# Reshaping a nanobody against an SRPBCC family protein

The surface this nanobody covers is a mostly helical patch, mixing acidic and hydrophobic side chains, together with a neighbouring strand. It belongs to the target, an SRPBCC family protein from Myxococcota.

Target sequence: MRRCDISLELDCPPERFWQLYFDADFNRETFVDALGWEPPTILEFRSDEREIVRNLSARPRLDIPGKVAKLIGEQLGYREWGRFDRGRSEFVFRHRTNIFGERMKMSGRSSGEPLGEARMRWRTKIDIECSILGVGRLLERTVEQNIEKSYPVCARYWNRWLAAHPNAKSAS

Starting nanobody: EVQLVESGGGLVQAGGSLGLSCSASGLISNIYRYGWYRQAPGKQREFVARIRFLNLTDYADTVKGRFTISRDNAKNTVYLQMNSLKPEDTAVYYCSSRDYLGNDYWGQGTLVTVSS

Here is the predicted structure of the unmutated complex.
Amino acid sequence: MRRCDISLELDCPPERFWQLYFDADFNRETFVDALGWEPPTILEFRSDEREIVRNLSARPRLDIPGKVAKLIGEQLGYREWGRFDRGRSEFVFRHRTNIFGERMKMSGRSSGEPLGEARMRWRTKIDIECSILGVGRLLERTVEQNIEKSYPVCARYWNRWLAAHPNAKSAS
Amino acid sequence: EVQLVESGGGLVQAGGSLGLSCSASGLISNIYRYGWYRQAPGKQREFVARIRFLNLTDYADTVKGRFTISRDNAKNTVYLQMNSLKPEDTAVYYCSSRDYLGNDYWGQGTLVTVSS
Repeated sequence: MRRCDISLELDCPPERFWQLYFDADFNRETFVDALGWEPPTILEFRSDEREIVRNLSARPRLDIPGKVAKLIGEQLGYREWGRFDRGRSEFVFRHRTNIFGERMKMSGRSSGEPLGEARMRWRTKIDIECSILGVGRLLERTVEQNIEKSYPVCARYWNRWLAAHPNAKSAS
Repeated sequence: EVQLVESGGGLVQAGGSLGLSCSASGLISNIYRYGWYRQAPGKQREFVARIRFLNLTDYADTVKGRFTISRDNAKNTVYLQMNSLKPEDTAVYYCSSRDYLGNDYWGQGTLVTVSS
């Protein structure tokens, strides 16, 4: 098992961030324009005063070592099951890849801590577990390294986007 | 199922103004954006304006500065204020919406005629 703990600073308050994060157009722009991935497919979405539930599928473009690439092939994708708790302002999620089933598990939680009225610290903790004999530790490390590269890319994209959209920075 | 009903269409002189409304009903909690499209006789339907969460808006170049989209979430209503109307704005105007699953919903349309 590997554990990631990533903290990044964003130029909006937490409430504003979660509104952007769960907007379908903004979500697509993050995957496509920030990460260079294919657009995600939202498979389920429910929102009420207590929570947001979102399931999606995605096809990441990861930096994968040649040995791992041969094992995976070109068909790597994942599903995400996510729940945002409005009372706790916390997003909990899990991933499952299309290739490894339950032998490759990823789960995480994200939160936003206010840094005054106009900024926040976006903190995400992720557990990565692969039980595939012989290659599990390599796969865990590969996923960890890709997460550590991609999350800062998203944060930089979001801060550029917020600078270009000053009306979206204010809490409503 | 989402139902969209437009109103406010009519006849107006060039240079005039007209306000359109779109009332949304049904399973609207999953709608993340609304828009207006228009179709002139013999032409393809074209984008006019879009509004999404945080009141972020987009406009077609042909209407920018003249038309304003807005919404009232309490009334589940979307508006299109059309100013400085031109004869080329004559069309059937359609309200549209999109849910998070990618489904599009359309109203029946409301006719706007701009006379010279």

All structures and outcomes here are computed, and none has been confirmed by experiment. Numbering runs sequentially along each chain and follows no antibody scheme. Each variant is made from the best design so far, called the template, and compared with it. Replacements are always in the binder.

## L54D+L56F

Problem: In CDR2, L54 rests against target R16, Q19 and L20, and L56 against target W161. What happens with aspartate and phenylalanine in their places?

Solution: Predicted affinity falls sharply, and no reliable binding pose emerges. Burying a charge beside target L20 may be costly, or the new ring may crowd W161.

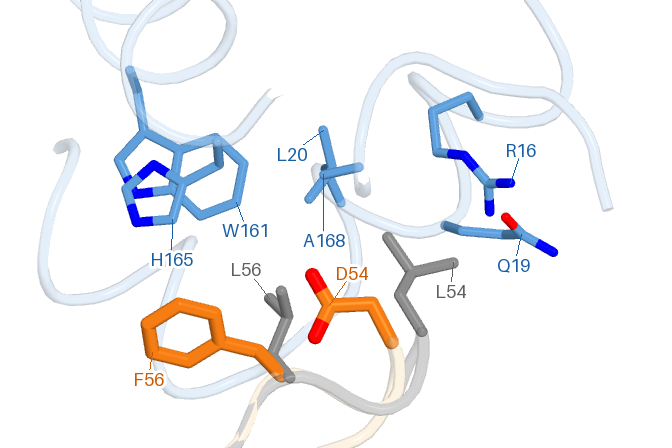
L54D+L56F overlaid on the template's pose near target R16, L20 and W161, with old side chains gray, new ones orange and target residues blue. Dashes in these pictures mark polar contacts in a single prediction; the description keeps to bonds found in a majority of the models.

## R33M+F53S

Problem: R33 in CDR1 forms a salt bridge with target D25, while F53 in CDR2 lies against target Q19 and D23. How do methionine and serine compare?

Solution: The variant underperforms in silico and cannot be placed with confidence. Losing the charge pair, the ring's packing or both could be responsible.

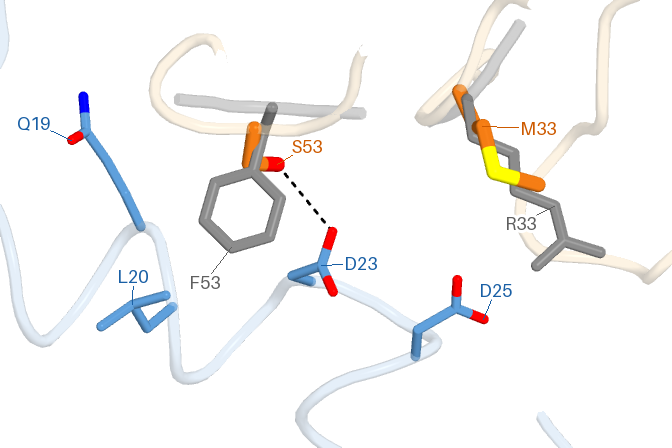
R33M+F53S with target Q19, L20, D23 and D25.

## Y32N

Problem: Y32 in CDR1 touches target A24 and D25 and hydrogen-bonds to the latter. What does the smaller asparagine do here?

Solution: Predicted affinity rises, and Y32N enters the template. N32 keeps the bond to D25 and adds one to the backbone of A24, suggesting that a short amide fits this spot well. Elsewhere, binder L54 trades target Q19 for A168.

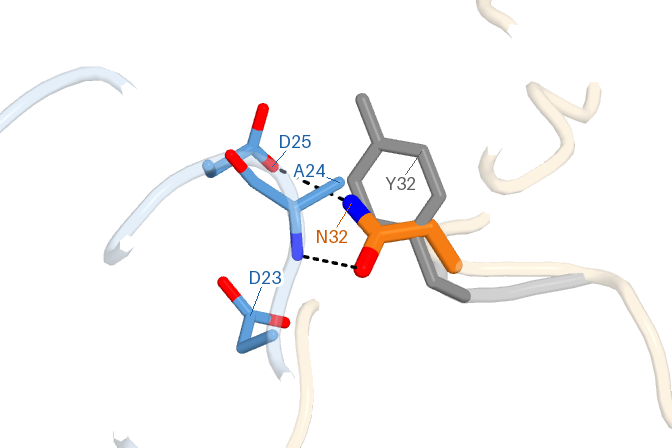
Y32N with target D23, A24 and D25.

## F53M

Problem: Binder F53 now sits against target L20 and D23. What follows when its ring gives way to methionine?

Solution: This is a predicted gain, and it is carried forward. M53 contacts target Q19 and D23. A flexible nonpolar chain may settle onto this surface more easily than a rigid ring.

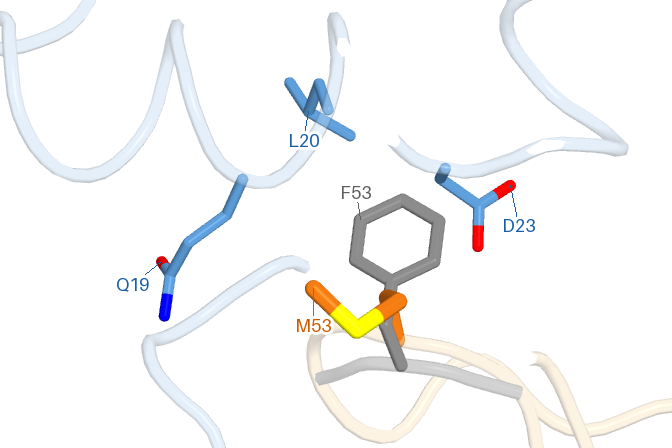
F53M with target Q19, L20 and D23.

## N32S+Y100A

Problem: Binder N32 hydrogen-bonds to target A24 and D25, and Y100 in CDR3 leans on target A24 and F45. What if both side chains shrink?

Solution: The predicted loss is large, with no dependable pose. Serine may fall short of asparagine's partners, and alanine may leave target F45 uncovered.

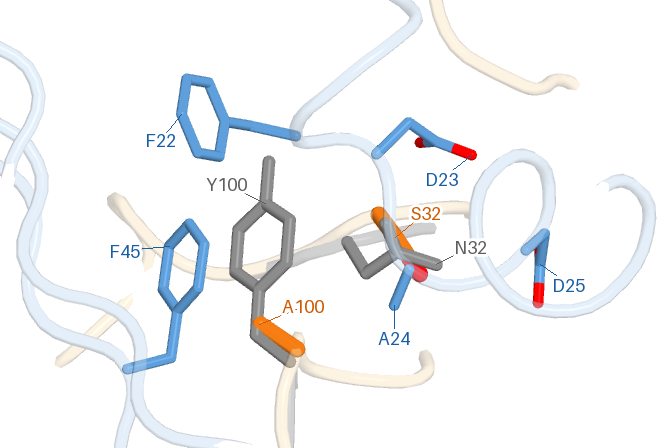
N32S+Y100A with target A24, D25 and F45.

## R52N+Y100S

Problem: R52 in CDR2 makes salt bridges with target D23 and E29, while binder Y100 meets target A24 and F45. How do two small polar residues fare?

Solution: They underperform badly in silico, leaving the nanobody's placement uncertain. Asparagine cannot form salt bridges and serine offers little packing surface, so either could contribute.

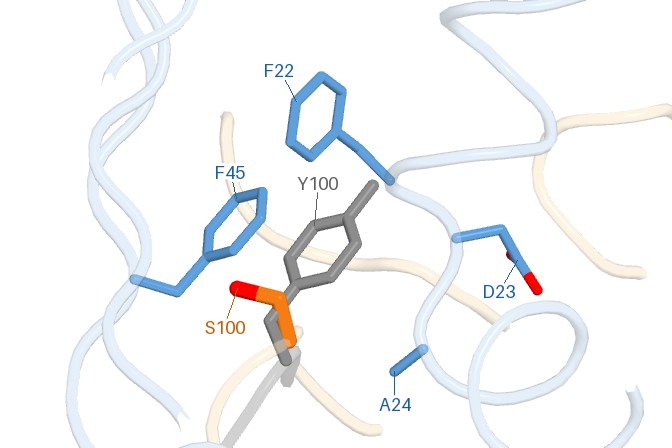
Y100S, from the variant overlaid on the template's pose, near target A24 and F45.

## R52Y+L56I

Problem: Binder R52 pairs with target D23 and E29, and binder L56 touches target W161 and A168. What comes of tyrosine and isoleucine here?

Solution: Predicted affinity falls steeply, and no pose is trustworthy. Removing a positive charge from an acidic patch is a plausible cause, although this variant does not isolate it.

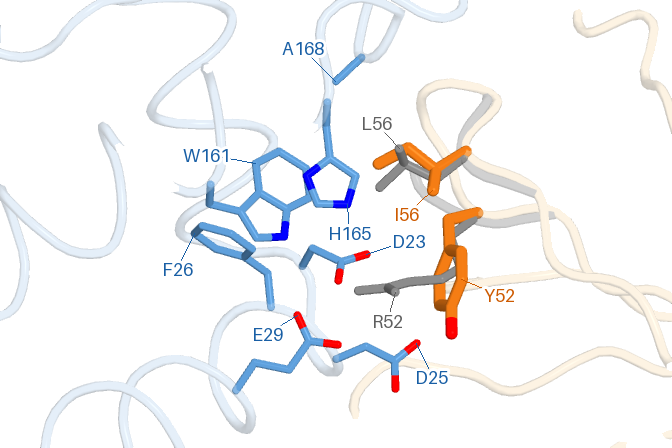
R52Y+L56I overlaid on the template's pose near target D23, E29, W161 and A168.

## N32R

Problem: Binder N32 bonds to the target's A24 backbone and acidic D25. What is the effect of a positively charged arginine?

Solution: A large predicted loss follows, without a well-defined complex. Despite its complementary charge, arginine is probably too long to reproduce asparagine's close hydrogen bonds.

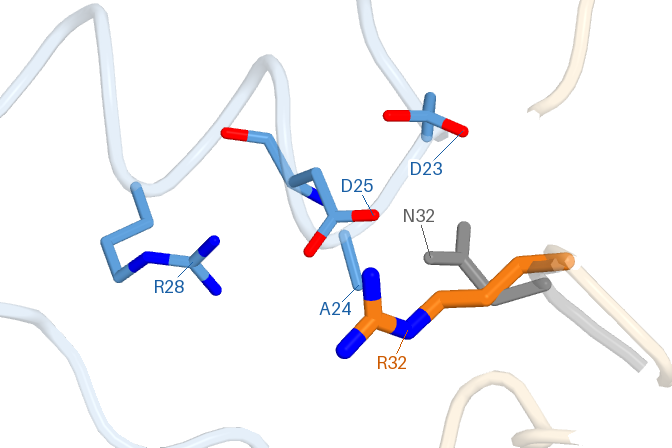
N32R overlaid on the template's pose near target A24, D25 and R28.

## L101M

Problem: L101 in CDR3 lies along the target strand at I42, L43 and E44. Does methionine change anything?

Solution: Predicted affinity holds about level, so the template keeps leucine. M101 touches the same three residues, which suggests some tolerance for different hydrophobic shapes.

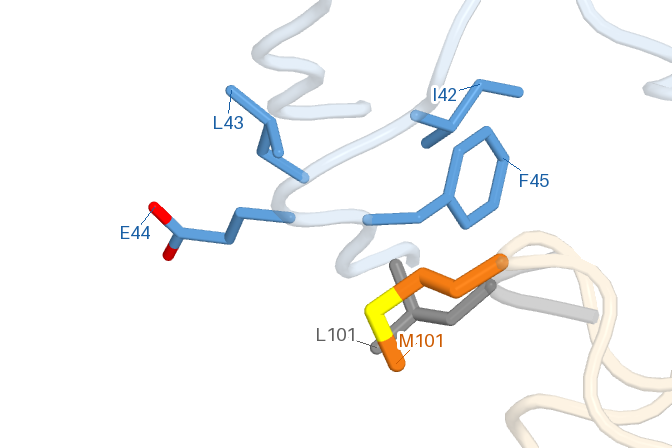
L101M with target I42, L43, E44 and F45.

## N32I+N55Y

Problem: Binder N32 hydrogen-bonds to target A24 and D25, whereas N55 in CDR2 only grazes target K169 and A171. How do isoleucine and tyrosine perform?

Solution: The pair underperforms heavily in silico and yields no convincing pose. Isoleucine's side chain cannot form hydrogen bonds, a likely cost, though the bulky tyrosine may also matter.

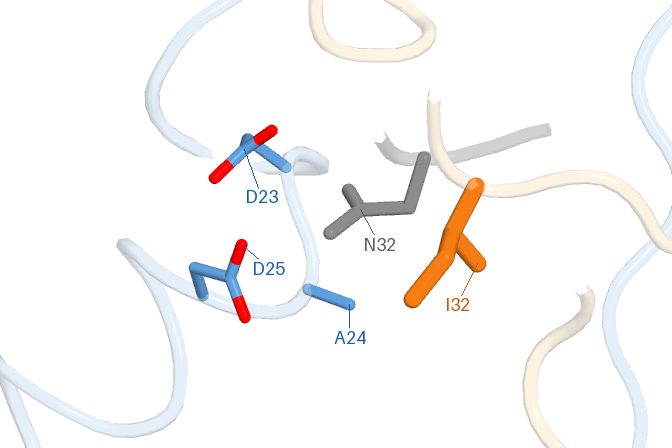
N32I with target D23, A24 and D25.

## M53K

Problem: Binder M53 rests on target Q19 and D23. What does lysine, similarly flexible but charged, do beside that aspartate?

Solution: Predicted affinity falls a long way. K53 finds no lasting partner, and binder L101 loses target L43. The lysine may prefer water to a site that seems to favor nonpolar packing.

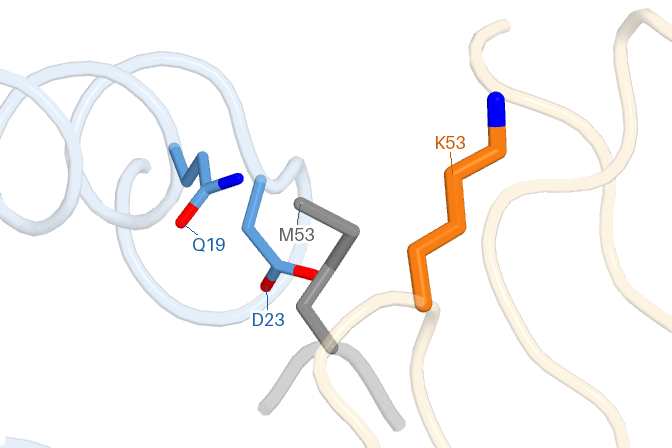
M53K with target Q19 and D23.

## N55L

Problem: Binder N55 makes only glancing contact with target K169 and A171. What happens when it becomes leucine?

Solution: The result is a predicted loss. L55 has no stable contact with the target, and binder L54 loses target R16. The contacts at 55 explain little, but asparagine may help shape the loop.

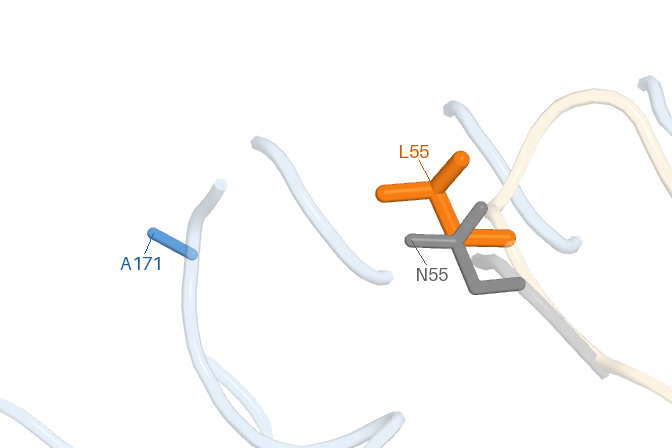
N55L with target A171.

## N32Y+L56M

Problem: Binder N32 bonds to target A24 and D25, and binder L56 meets target W161 and A168. What if tyrosine returns at 32, alongside methionine at 56?

Solution: In silico, the variant underperforms by a wide margin. Y32 bonds to D25 but not to the A24 backbone, M56 additionally reaches target L20, and binder L101 loses target I42 and L43. The earlier Y32N result points toward tyrosine as a cause, without clearing methionine.

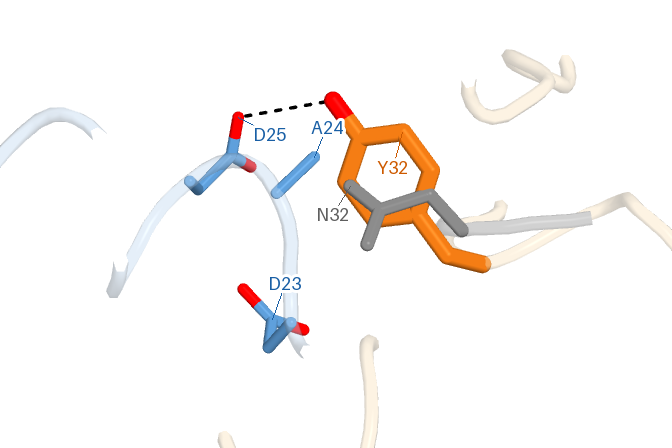
N32Y with target D23, A24 and D25.

## Y100Q+L101V

Problem: In CDR3, Y100 covers target A24 and F45, and L101 covers target I42, L43 and E44. How do glutamine and valine compare?

Solution: Together they outperform the template in silico, and both are kept. Q100 retains tyrosine's packing partners and hydrogen-bonds to the A24 backbone, while binder N32 lets go of A24. V101 touches target I42, E44 and F45, and binder N30 gains a bond to the F45 backbone. Smaller side chains may let the loops sit closer, though neither replacement can be credited alone.

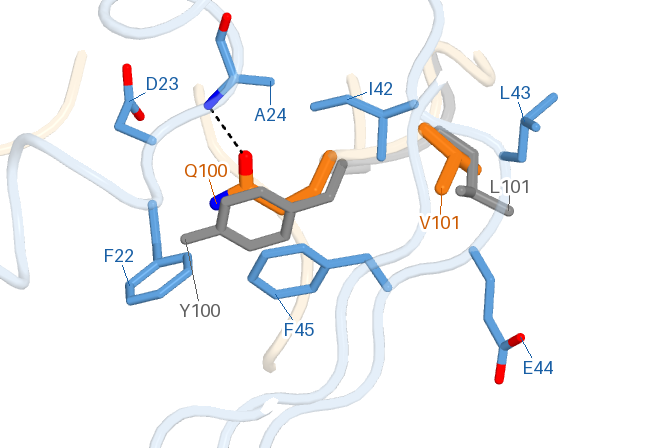
Y100Q+L101V with target A24, I42, E44 and F45.

## M53I+L56I

Problem: Binder M53 now contacts target Q19, L20 and D23, and binder L56 contacts target W161 and H165. What does isoleucine at both positions bring?

Solution: Predicted affinity rises, and the template takes both. The partners are unchanged, so contacts do not explain the gain. Perhaps the more constrained, beta-branched side chains fit more snugly or steady CDR2.

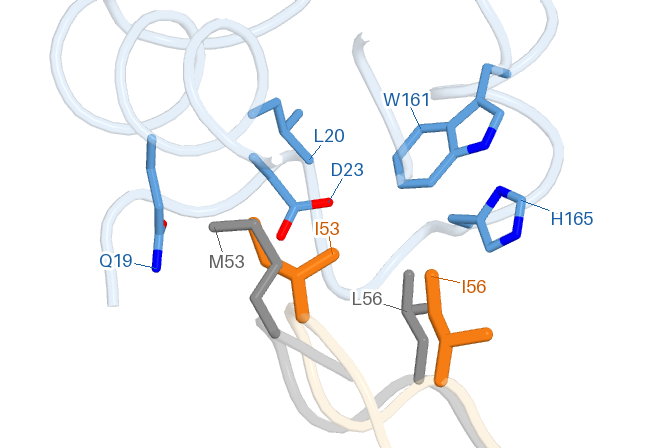
M53I+L56I with target Q19, L20, D23, W161 and H165.

## The resulting design and what the target favors

The best design overall carries Y32N+F53I+L56I+Y100Q+L101V. It far outperforms the starting nanobody in silico, and its interface is predicted with confidence.

Final sequence: EVQLVESGGGLVQAGGSLGLSCSASGLISNINRYGWYRQAPGKQREFVARIRILNITDYADTVKGRFTISRDNAKNTVYLQMNSLKPEDTAVYYCSSRDQVGNDYWGQGTLVTVSS

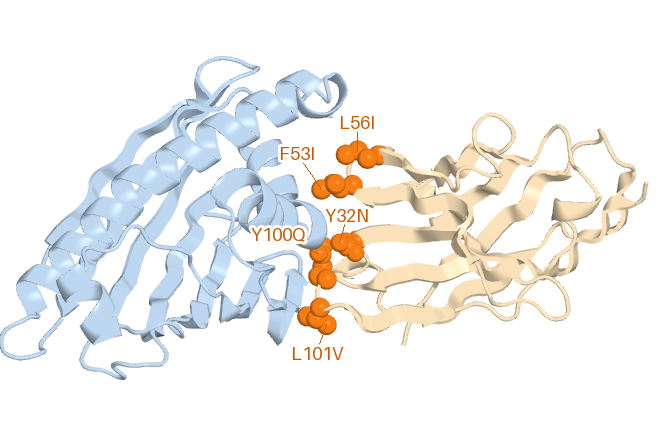
The whole final complex, with the target pale blue, the binder pale orange and side chains that differ from the start as orange spheres.

At the target's acidic patch, the predictions favor binder R33 paired with D25, binder R52 paired with E29, and a compact asparagine at 32 bonding to D25. Support for the two arginines is less direct, since each is only ever replaced alongside another residue.

Beside that patch, they favor aliphatic side chains in CDR2: I53 on target Q19, L20 and D23, L54 on target R16, L20 and A168, and I56 on target W161 and H165. Toward the strand, they favor binder Q100 together with the small hydrophobic V101, an arrangement in which Q100 and binder N30 bond to the target backbone at A24 and F45.

The predictions disfavor arginine at 32 and lysine at 53, despite the nearby target acids, as well as tyrosine at 32 and leucine at 55. On the weaker evidence of paired replacements, they also discourage isoleucine at 32, aspartate at 54, and alanine or serine at 100.